The target is a DUF523 domain-containing protein from Thermoprotei.

Target sequence: MGDARGMKIAVVAHCILNQNTVAPGLASHKGTVESLVKLLVDKGYGIVQLPCPEATYLGMNRWWMTKNQYDTPNYRAHCRHILEPTLTLLQELTGKGAQYIVIGIKGSPSCGIYTTTKGEWRGDPSTATGTQTTKASEPGLFMEELFAQIKSKGIKEPTKVLEISHEEISKKGLPKEIANQL

Starting minibinder sequence: MLEEAIRVAEKLAAEGNESAKELLKYLRPGTVAEKDRKRFFGLLWDVLSYLNKKGYYDDYDTVLFYMNAVN

Here is the predicted structure of the unmutated complex.
Amino acid sequence: MGDARGMKIAVVAHCILNQNTVAPGLASHKGTVESLVKLLVDKGYGIVQLPCPEATYLGMNRWWMTKNQYDTPNYRAHCRHILEPTLTLLQELTGKGAQYIVIGIKGSPSCGIYTTTKGEWRGDPSTATGTQTTKASEPGLFMEELFAQIKSKGIKEPTKVLEISHEEISKKGLPKEIANQL
Amino acid sequence: MLEEAIRVAEKLAAEGNESAKELLKYLRPGTVAEKDRKRFFGLLWDVLSYLNKKGYYDDYDTVLFYMNAVN
Repeated sequence: MGDARGMKIAVVAHCILNQNTVAPGLASHKGTVESLVKLLVDKGYGIVQLPCPEATYLGMNRWWMTKNQYDTPNYRAHCRHILEPTLTLLQELTGKGAQYIVIGIKGSPSCGIYTTTKGEWRGDPSTATGTQTTKASEPGLFMEELFAQIKSKGIKEPTKVLEISHEEISKKGLPKEIANQL
Repeated sequence: MLEEAIRVAEKLAAEGNESAKELLKYLRPGTVAEKDRKRFFGLLWDVLSYLNKKGYYDDYDTVLFYMNAVN
């Protein structure tokens, strides 16, 4: 009889396992992003769910907001605070030889990996002064804080970082290029 | 949460911010009629934009938390 632990971990944005926390009107699944979650289970991943930085800061009735609208010292401190249990867990697990990946949300102000959204969004287009949002090739705030603390605490880096779109998956299924990386 | 948002709006009104002066007309009664909600949130966003530009982040958070609670 041996220990059966696989030591293979997926650290996922909160809404991958719980769509109920997304900003009002934006959930594209009833509960989980099922096709991704099923594949992670089939591939033998242990799943670590990140807390939702936006829901825990502004609540369930919040406006959707851009990265620059979230970017305050208090929101960044909030992000660092709620990451601590996960960082402790990753430090312990990787110290014992575990490997992990991080899965974020394409274009998210907080949980983007490669892509975030910036601009002066007000939720009402009639008050816009010409432009509301743009995509930017940078992480969301929460992921910036995650990766900064992984580095500063000497935690081994993730073996892959990925981002998914809830809406794309709900319409077209899990992209093959994402599935092939798991 | 309302009382703190009123205090921020009063400070900005005293500084001459016209959106804050108008916002107080909606804040002080404590409720906003459905027909006025679009105007009301527009004024909240005007005030939020001003606070962010000035770097008044604690007041920004105060108004932001209020706005999201009443959304």

Nothing here is measured in the lab: both the structures and the effects on binding are computational predictions.

The first variant changes the binder's asparagine 68 to tryptophan and is a far poorer predicted binder. In the parent, this helix 4 residue rests against the target's Leu58 and Arg62 and hydrogen bonds to the backbone of its Trp63. The variant has no reliable bound structure, so the cause is an inference: the bulky indole probably cannot fit where the small amide sits.

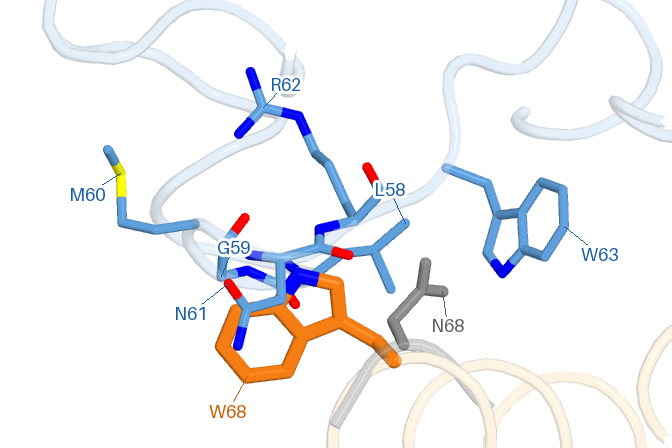
Asparagine 68 to tryptophan, overlaid on the parent's pose beside target residues Leu58 to Trp63, with the old side chain gray, the new one orange and the target blue. Only one of the repeated predictions is pictured each time, with dashes for its possible hydrogen bonds; the description keeps to bonds found in a majority of the models.

Mutating the binder's tyrosine 57 to valine also gives a far poorer predicted binder. The tyrosine, in helix 4, lies against the target's Thr72 and Pro73, and aromatic rings pack well on proline. Valine is hydrophobic but much shorter, so it may fail to cover that surface. The model cannot place this variant with confidence.

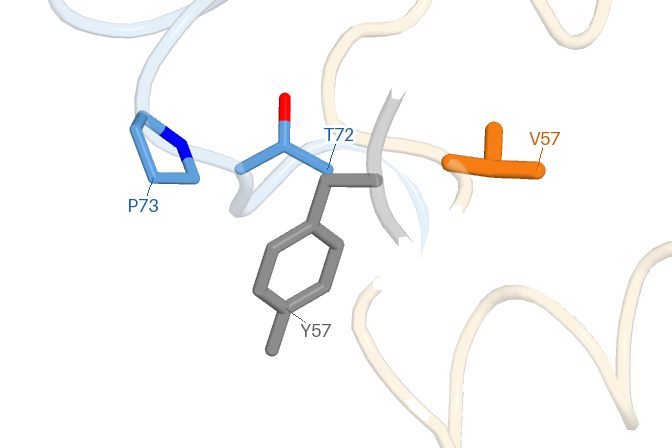
Tyrosine 57 to valine, overlaid on the parent's pose near the target's Thr72 and Pro73.

Next come glutamate 18 to lysine and phenylalanine 41 to valine, which together make a better predicted binder. Position 18, in helix 2, has no lasting contact with the target either way. Val41, in helix 3, still packs against the target's Trp63. Nearby, the binder's Arg37 gains a salt bridge to the target's Asp124, and its Trp45 gains a hydrogen bond to the backbone of Gly123. The smaller side chain may let this target loop settle closer, though the charge reversal could also contribute. This variant becomes the parent.

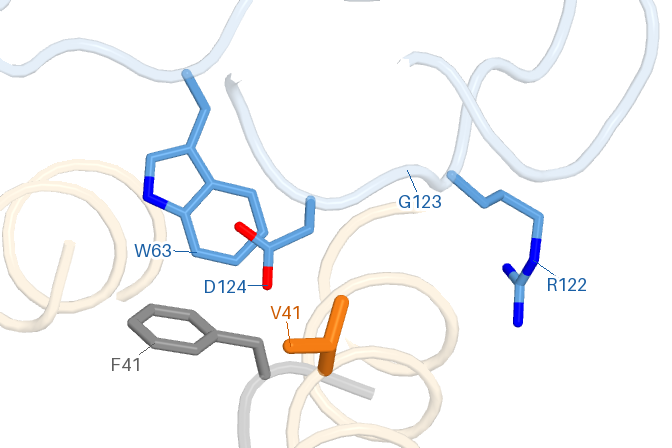
Phenylalanine 41 to valine, with the target's Trp63, Arg122, Gly123 and Asp124.

With aspartate 58 to asparagine and tyrosine 60 to phenylalanine, both in helix 4, predicted binding is about the same. Asn58 keeps the aspartate's hydrogen bond to the target's Asn74. Phe60 still leans on the target's Thr72 but has no hydroxyl to bond with the backbone of Gln69. Neither the charge nor the hydroxyl appears essential, and the parent stays.

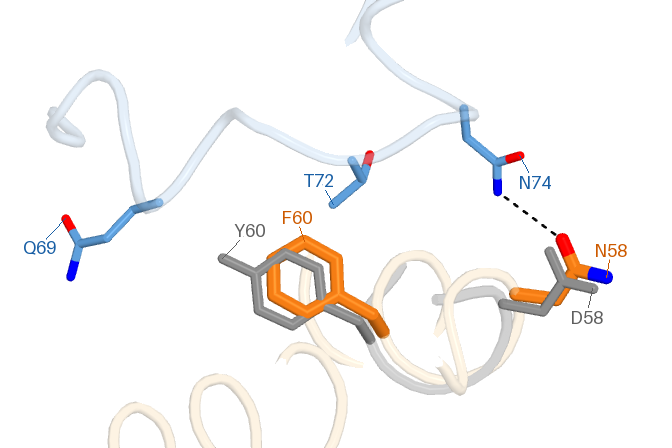
Aspartate 58 to asparagine and tyrosine 60 to phenylalanine, with the target's Gln69, Thr72 and Asn74.

Pairing aspartate 46 to phenylalanine with phenylalanine 65 to tyrosine yields neither a better nor a poorer predicted binder. In helix 3, the salt bridge from Asp46 to the target's Arg122 gives way to a glancing contact. In helix 4, Tyr65 still packs on the target's Leu58 and trades packing on the target's Tyr57 for a hydrogen bond to its backbone. A loss and a gain may cancel, or both may be small. Neither mutation is kept.

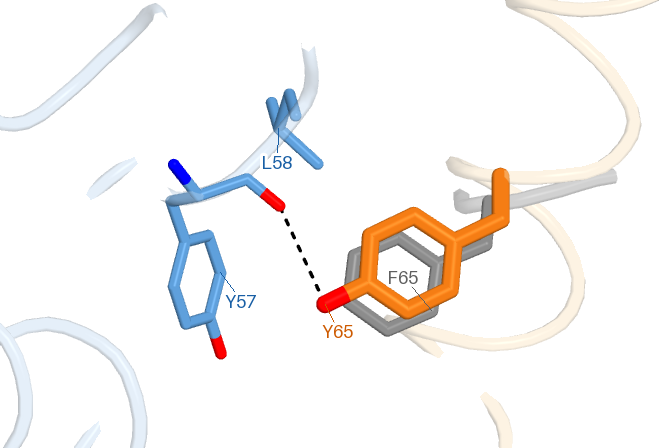
Phenylalanine 65 to tyrosine, with the target's Tyr57 and Leu58.

The variant carrying tyrosine 57 to arginine and asparagine 68 to aspartate is a much poorer predicted binder, and no dependable pose emerges. Arginine removes the ring that lies on the target's Thr72 and Pro73. Aspartate matches asparagine in size, but lacks the amide group that can donate a hydrogen bond to the backbone of the target's Trp63. Either change could be responsible.

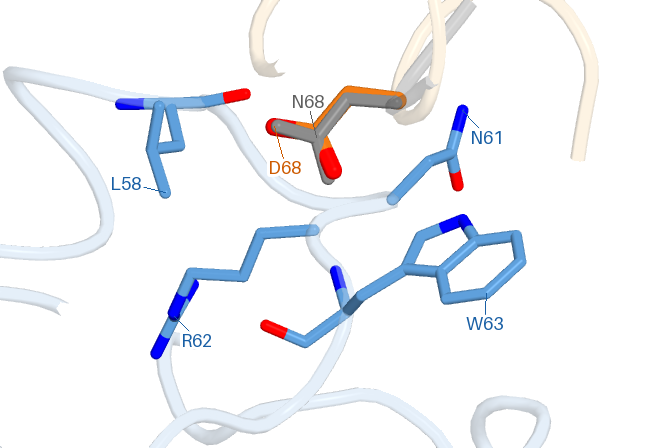
Asparagine 68 to aspartate, overlaid on the parent's pose near the target's Leu58, Asn61, Arg62 and Trp63.

Changing leucine 64 to proline along with asparagine 71 to leucine produces a far poorer predicted binder. The binder's Leu64 packs against the target's Leu58 and Met65, and a proline here would likely distort helix 4. Asn71, the binder's last residue, hydrogen bonds to the backbone of the target's Asn61 and touches Trp63 and Pro125. A leucine side chain cannot form hydrogen bonds. The variant's placement is uncertain, and the two effects cannot be separated.

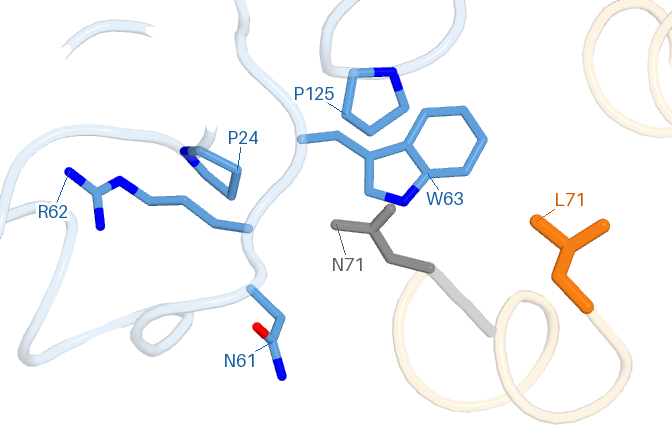
Asparagine 71 to leucine, overlaid on the parent's pose near the target's Pro24, Asn61, Arg62, Trp63 and Pro125.

On its own, asparagine 71 to tyrosine makes a far poorer predicted binder, again without a trustworthy complex. The large ring may crowd the space beside the target's Trp63 and Pro125 and disrupt the bond to Asn61. Together with the leucine variant, this suggests that the end of the chain suits a small polar residue.

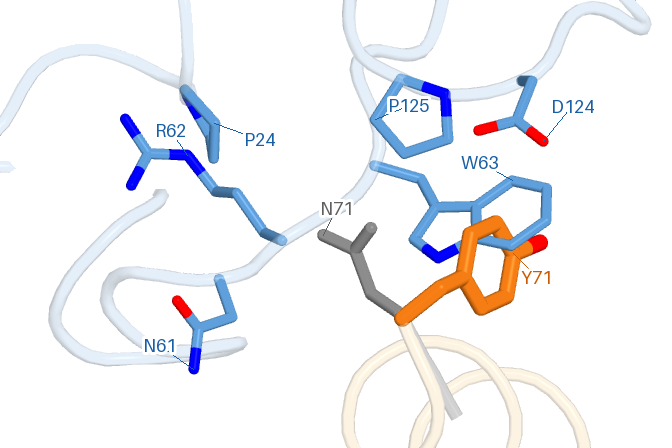
Asparagine 71 to tyrosine, overlaid on the parent's pose near target residues including Asn61, Trp63 and Pro125.

Asparagine 52 to glutamine, in helix 3, gives a better predicted binder. The asparagine hydrogen bonds to the backbone of the target's Asn68. Glutamine keeps that bond and also reaches the backbone of the target's Asp71. It offers the same amide on a side chain one carbon longer, and the extra reach plausibly explains the gain. The mutation joins the parent.

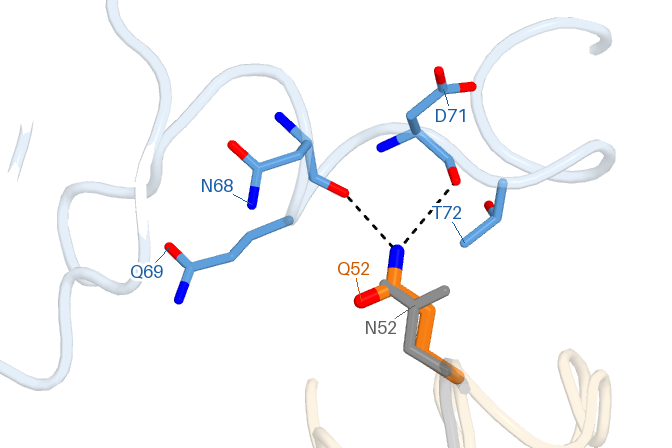
Asparagine 52 to glutamine, with the target's Asn68, Gln69, Asp71 and Thr72.

Combining tryptophan 45 to glutamate with asparagine 68 to tryptophan results in a much poorer predicted binder that the model cannot position reliably. The binder's Trp45, in helix 3, packs against the target's Trp63, Met65, Gln69 and Arg122 and hydrogen bonds to the Arg122 backbone. Glutamate could hardly fill that space. However, tryptophan at position 68 was already damaging alone, so this says little about position 45.

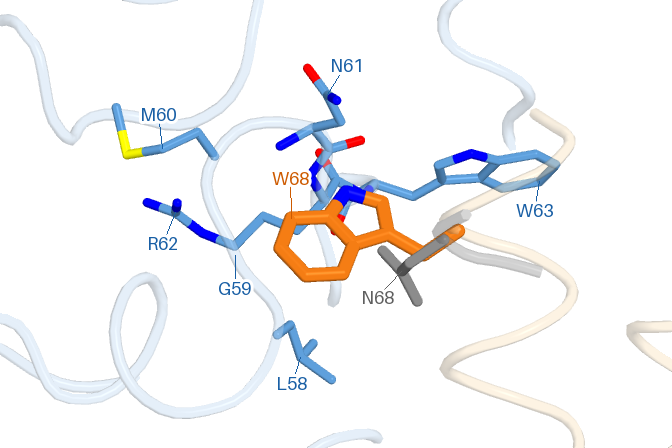
Asparagine 68 to tryptophan, overlaid on the parent's pose beside target residues Leu58 to Trp63.

Tryptophan 45 to glutamine plus aspartate 58 to leucine is likewise a far poorer predicted binder with no convincing pose. Glutamine can donate a hydrogen bond, but it lacks the indole's broad packing face. Leucine gives up the bond to the target's Asn74, which both aspartate and asparagine make. Losing the tryptophan is a plausible cause, though either mutation may contribute.

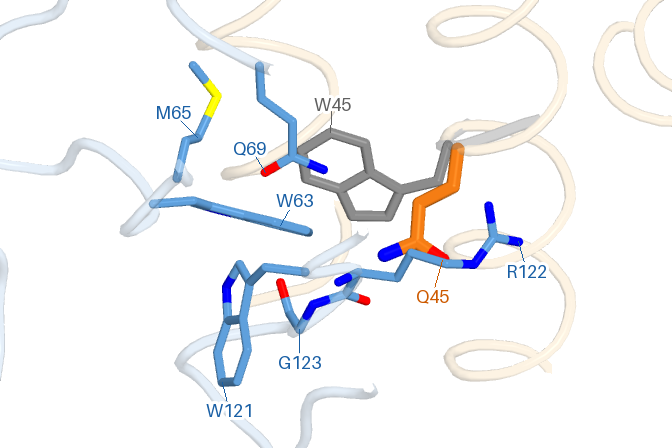
Tryptophan 45 to glutamine, overlaid on the parent's pose near the target's Trp63, Met65, Gln69 and Trp121 to Gly123.

Arginine 28 to tyrosine leaves predicted binding essentially unchanged. The position lies in a binder loop, and neither side chain holds a contact with the target. Some contacts appear elsewhere, such as the binder's Trp45 against the target's Trp121, but they bring no clear benefit. The parent keeps its arginine.

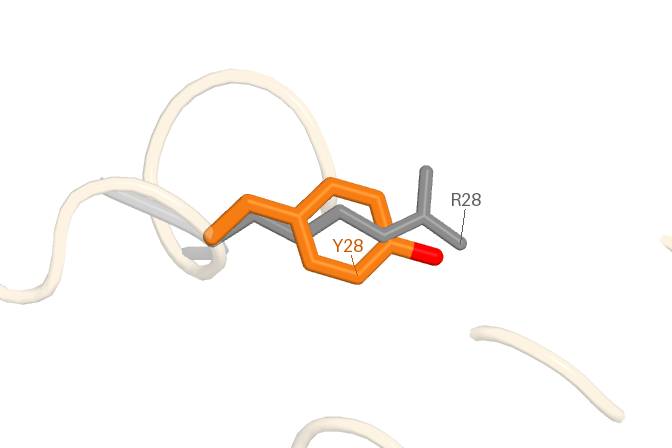
Arginine 28 to tyrosine, with no target residue close enough to be drawn.

Mutating phenylalanine 65 to isoleucine makes a better predicted binder. The phenylalanine packs against the target's Tyr57 and Leu58, whereas isoleucine only grazes Leu58, so direct contact does not explain the gain. The end of helix 4 does rearrange. The backbone of the binder's Met67 now hydrogen bonds to the target's Trp63, and Val70 packs on that ring as Asn71 leaves it. The binder's Asn68 shifts from the target's Arg62 and Trp63 to Asn61. A smaller side chain may let the helix seat differently. Ile65 is carried forward.

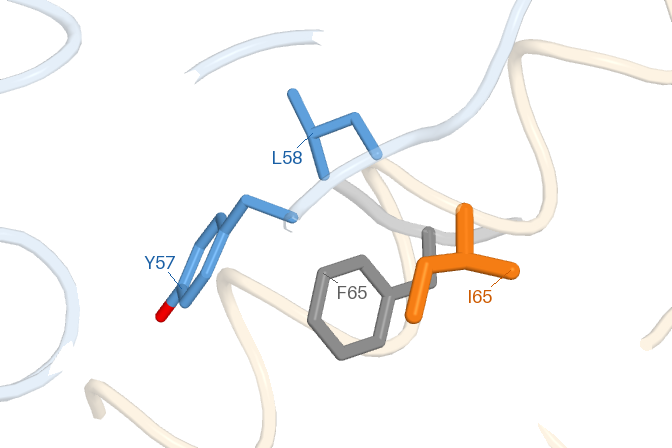
Phenylalanine 65 to isoleucine, with the target's Tyr57 and Leu58.

The binder's tyrosine 57 to glutamate, together with aspartate 61 to glutamate, gives a far poorer predicted binder. Glu61, in helix 4, keeps the aspartate's hydrogen bonds to the target's Tyr57 and Asn74. Glu57 still touches the target's Pro73 but loses Thr72. Further away, the binder's Trp45 and Gln52 lose their bonds to the backbones of the target's Gly123 and Asp71. The missing ring is the likelier cause, given the earlier valine result.

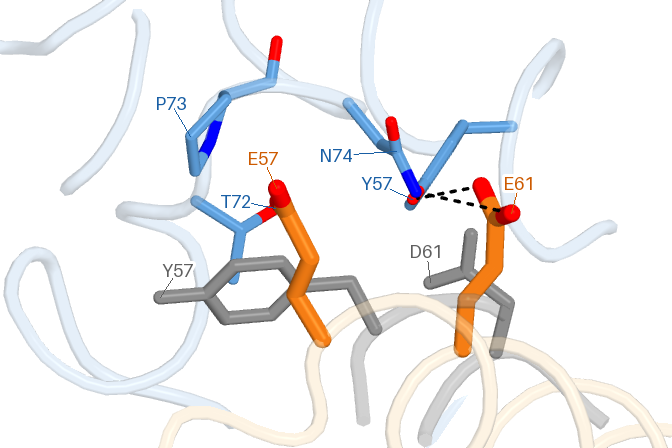
Tyrosine 57 to glutamate and aspartate 61 to glutamate, with the target's Tyr57, Thr72, Pro73 and Asn74.

Tested alone, the binder's tyrosine 57 to arginine is a far poorer predicted binder. Like glutamate, arginine reaches the target's Pro73 but not Thr72. The same bonds to Gly123 and Asp71 disappear, as does one from the binder's Arg37 to the target's Ser126. Since a small hydrophobic residue and both charges all fare badly here, the flat ring seems to steady the whole interface.

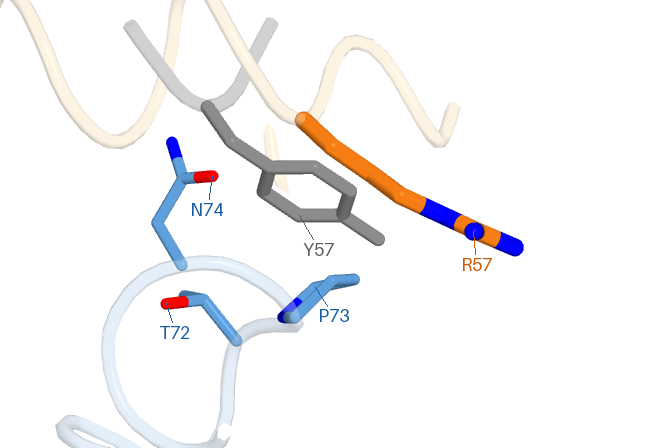
Tyrosine 57 to arginine, with the target's Thr72, Pro73 and Asn74.

Valine 41 to tryptophan yields a poorer predicted binder. Valine touches the target's Trp63 and Asp124, while tryptophan keeps only Trp63. The binder's Arg37 loses its links to Asp124 and Ser126, and Trp45 loses its bond to Gly123. This largely undoes the contacts that arrived with valine, supporting the idea that bulk here holds the target loop away.

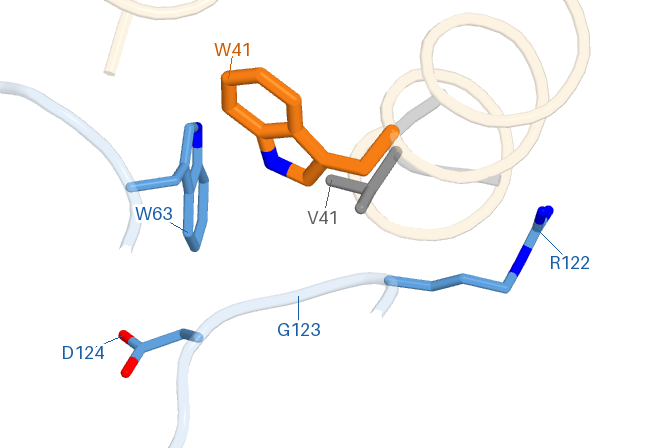
Valine 41 to tryptophan, with the target's Trp63, Arg122, Gly123 and Asp124.

With valine 41 to phenylalanine and tyrosine 60 to histidine, the variant is a much poorer predicted binder and has no well-defined pose. Phenylalanine restores bulk beside the target's Trp63 and Asp124. Histidine, smaller and more polar than tyrosine, may pack less well on the target's Thr72 and miss the backbone of Gln69. The starting design binds in the model with Phe41, so that ring alone may not account for the drop.

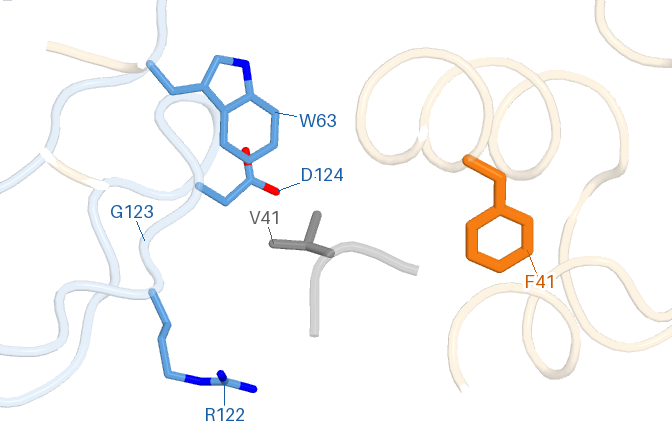
Valine 41 to phenylalanine, overlaid on the parent's pose near the target's Trp63, Arg122, Gly123 and Asp124.

The best design overall carries glutamate 18 to lysine, phenylalanine 41 to valine, asparagine 52 to glutamine and phenylalanine 65 to isoleucine. It is a far better predicted binder than the starting design, and its interface is modelled with confidence.

Final sequence: MLEEAIRVAEKLAAEGNKSAKELLKYLRPGTVAEKDRKRFVGLLWDVLSYLQKKGYYDDYDTVLIYMNAVN

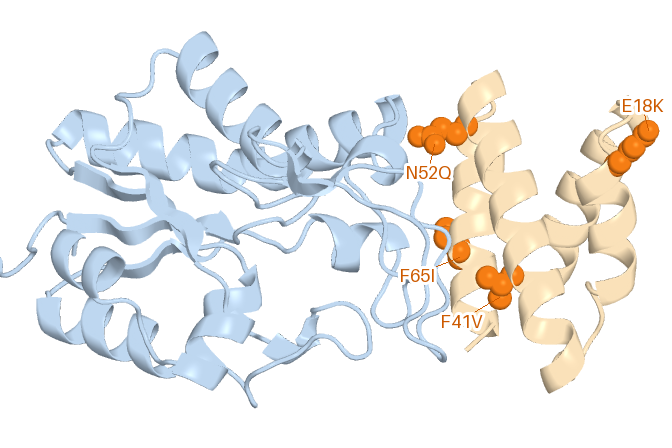
The whole final complex, with the target pale blue, the binder pale orange and the side chains that differ from the start as orange spheres.

Against this target, the predictions favor an interface carried by helices 3 and 4, with an aromatic ring at binder position 57 on the target's Thr72 and Pro73. They also point to tryptophan at 45, against the target's Trp63, Met65 and Arg122, and to leucine at 64, although both were only changed alongside other mutations. Compact hydrophobic residues are preferred at 41 and 65, with valine at 41 apparently leaving room for the binder's Arg37 to pair with the target's Asp124. Glutamine at 52 reaches the target's backbone, small amides suit 68 and 71, and the modelled fit tolerates aspartate or asparagine at 58 and tyrosine or phenylalanine at 60. The predictions argue against bulky rings at 41, 68 and 71, short or charged replacements at 57, and probably proline within helix 4.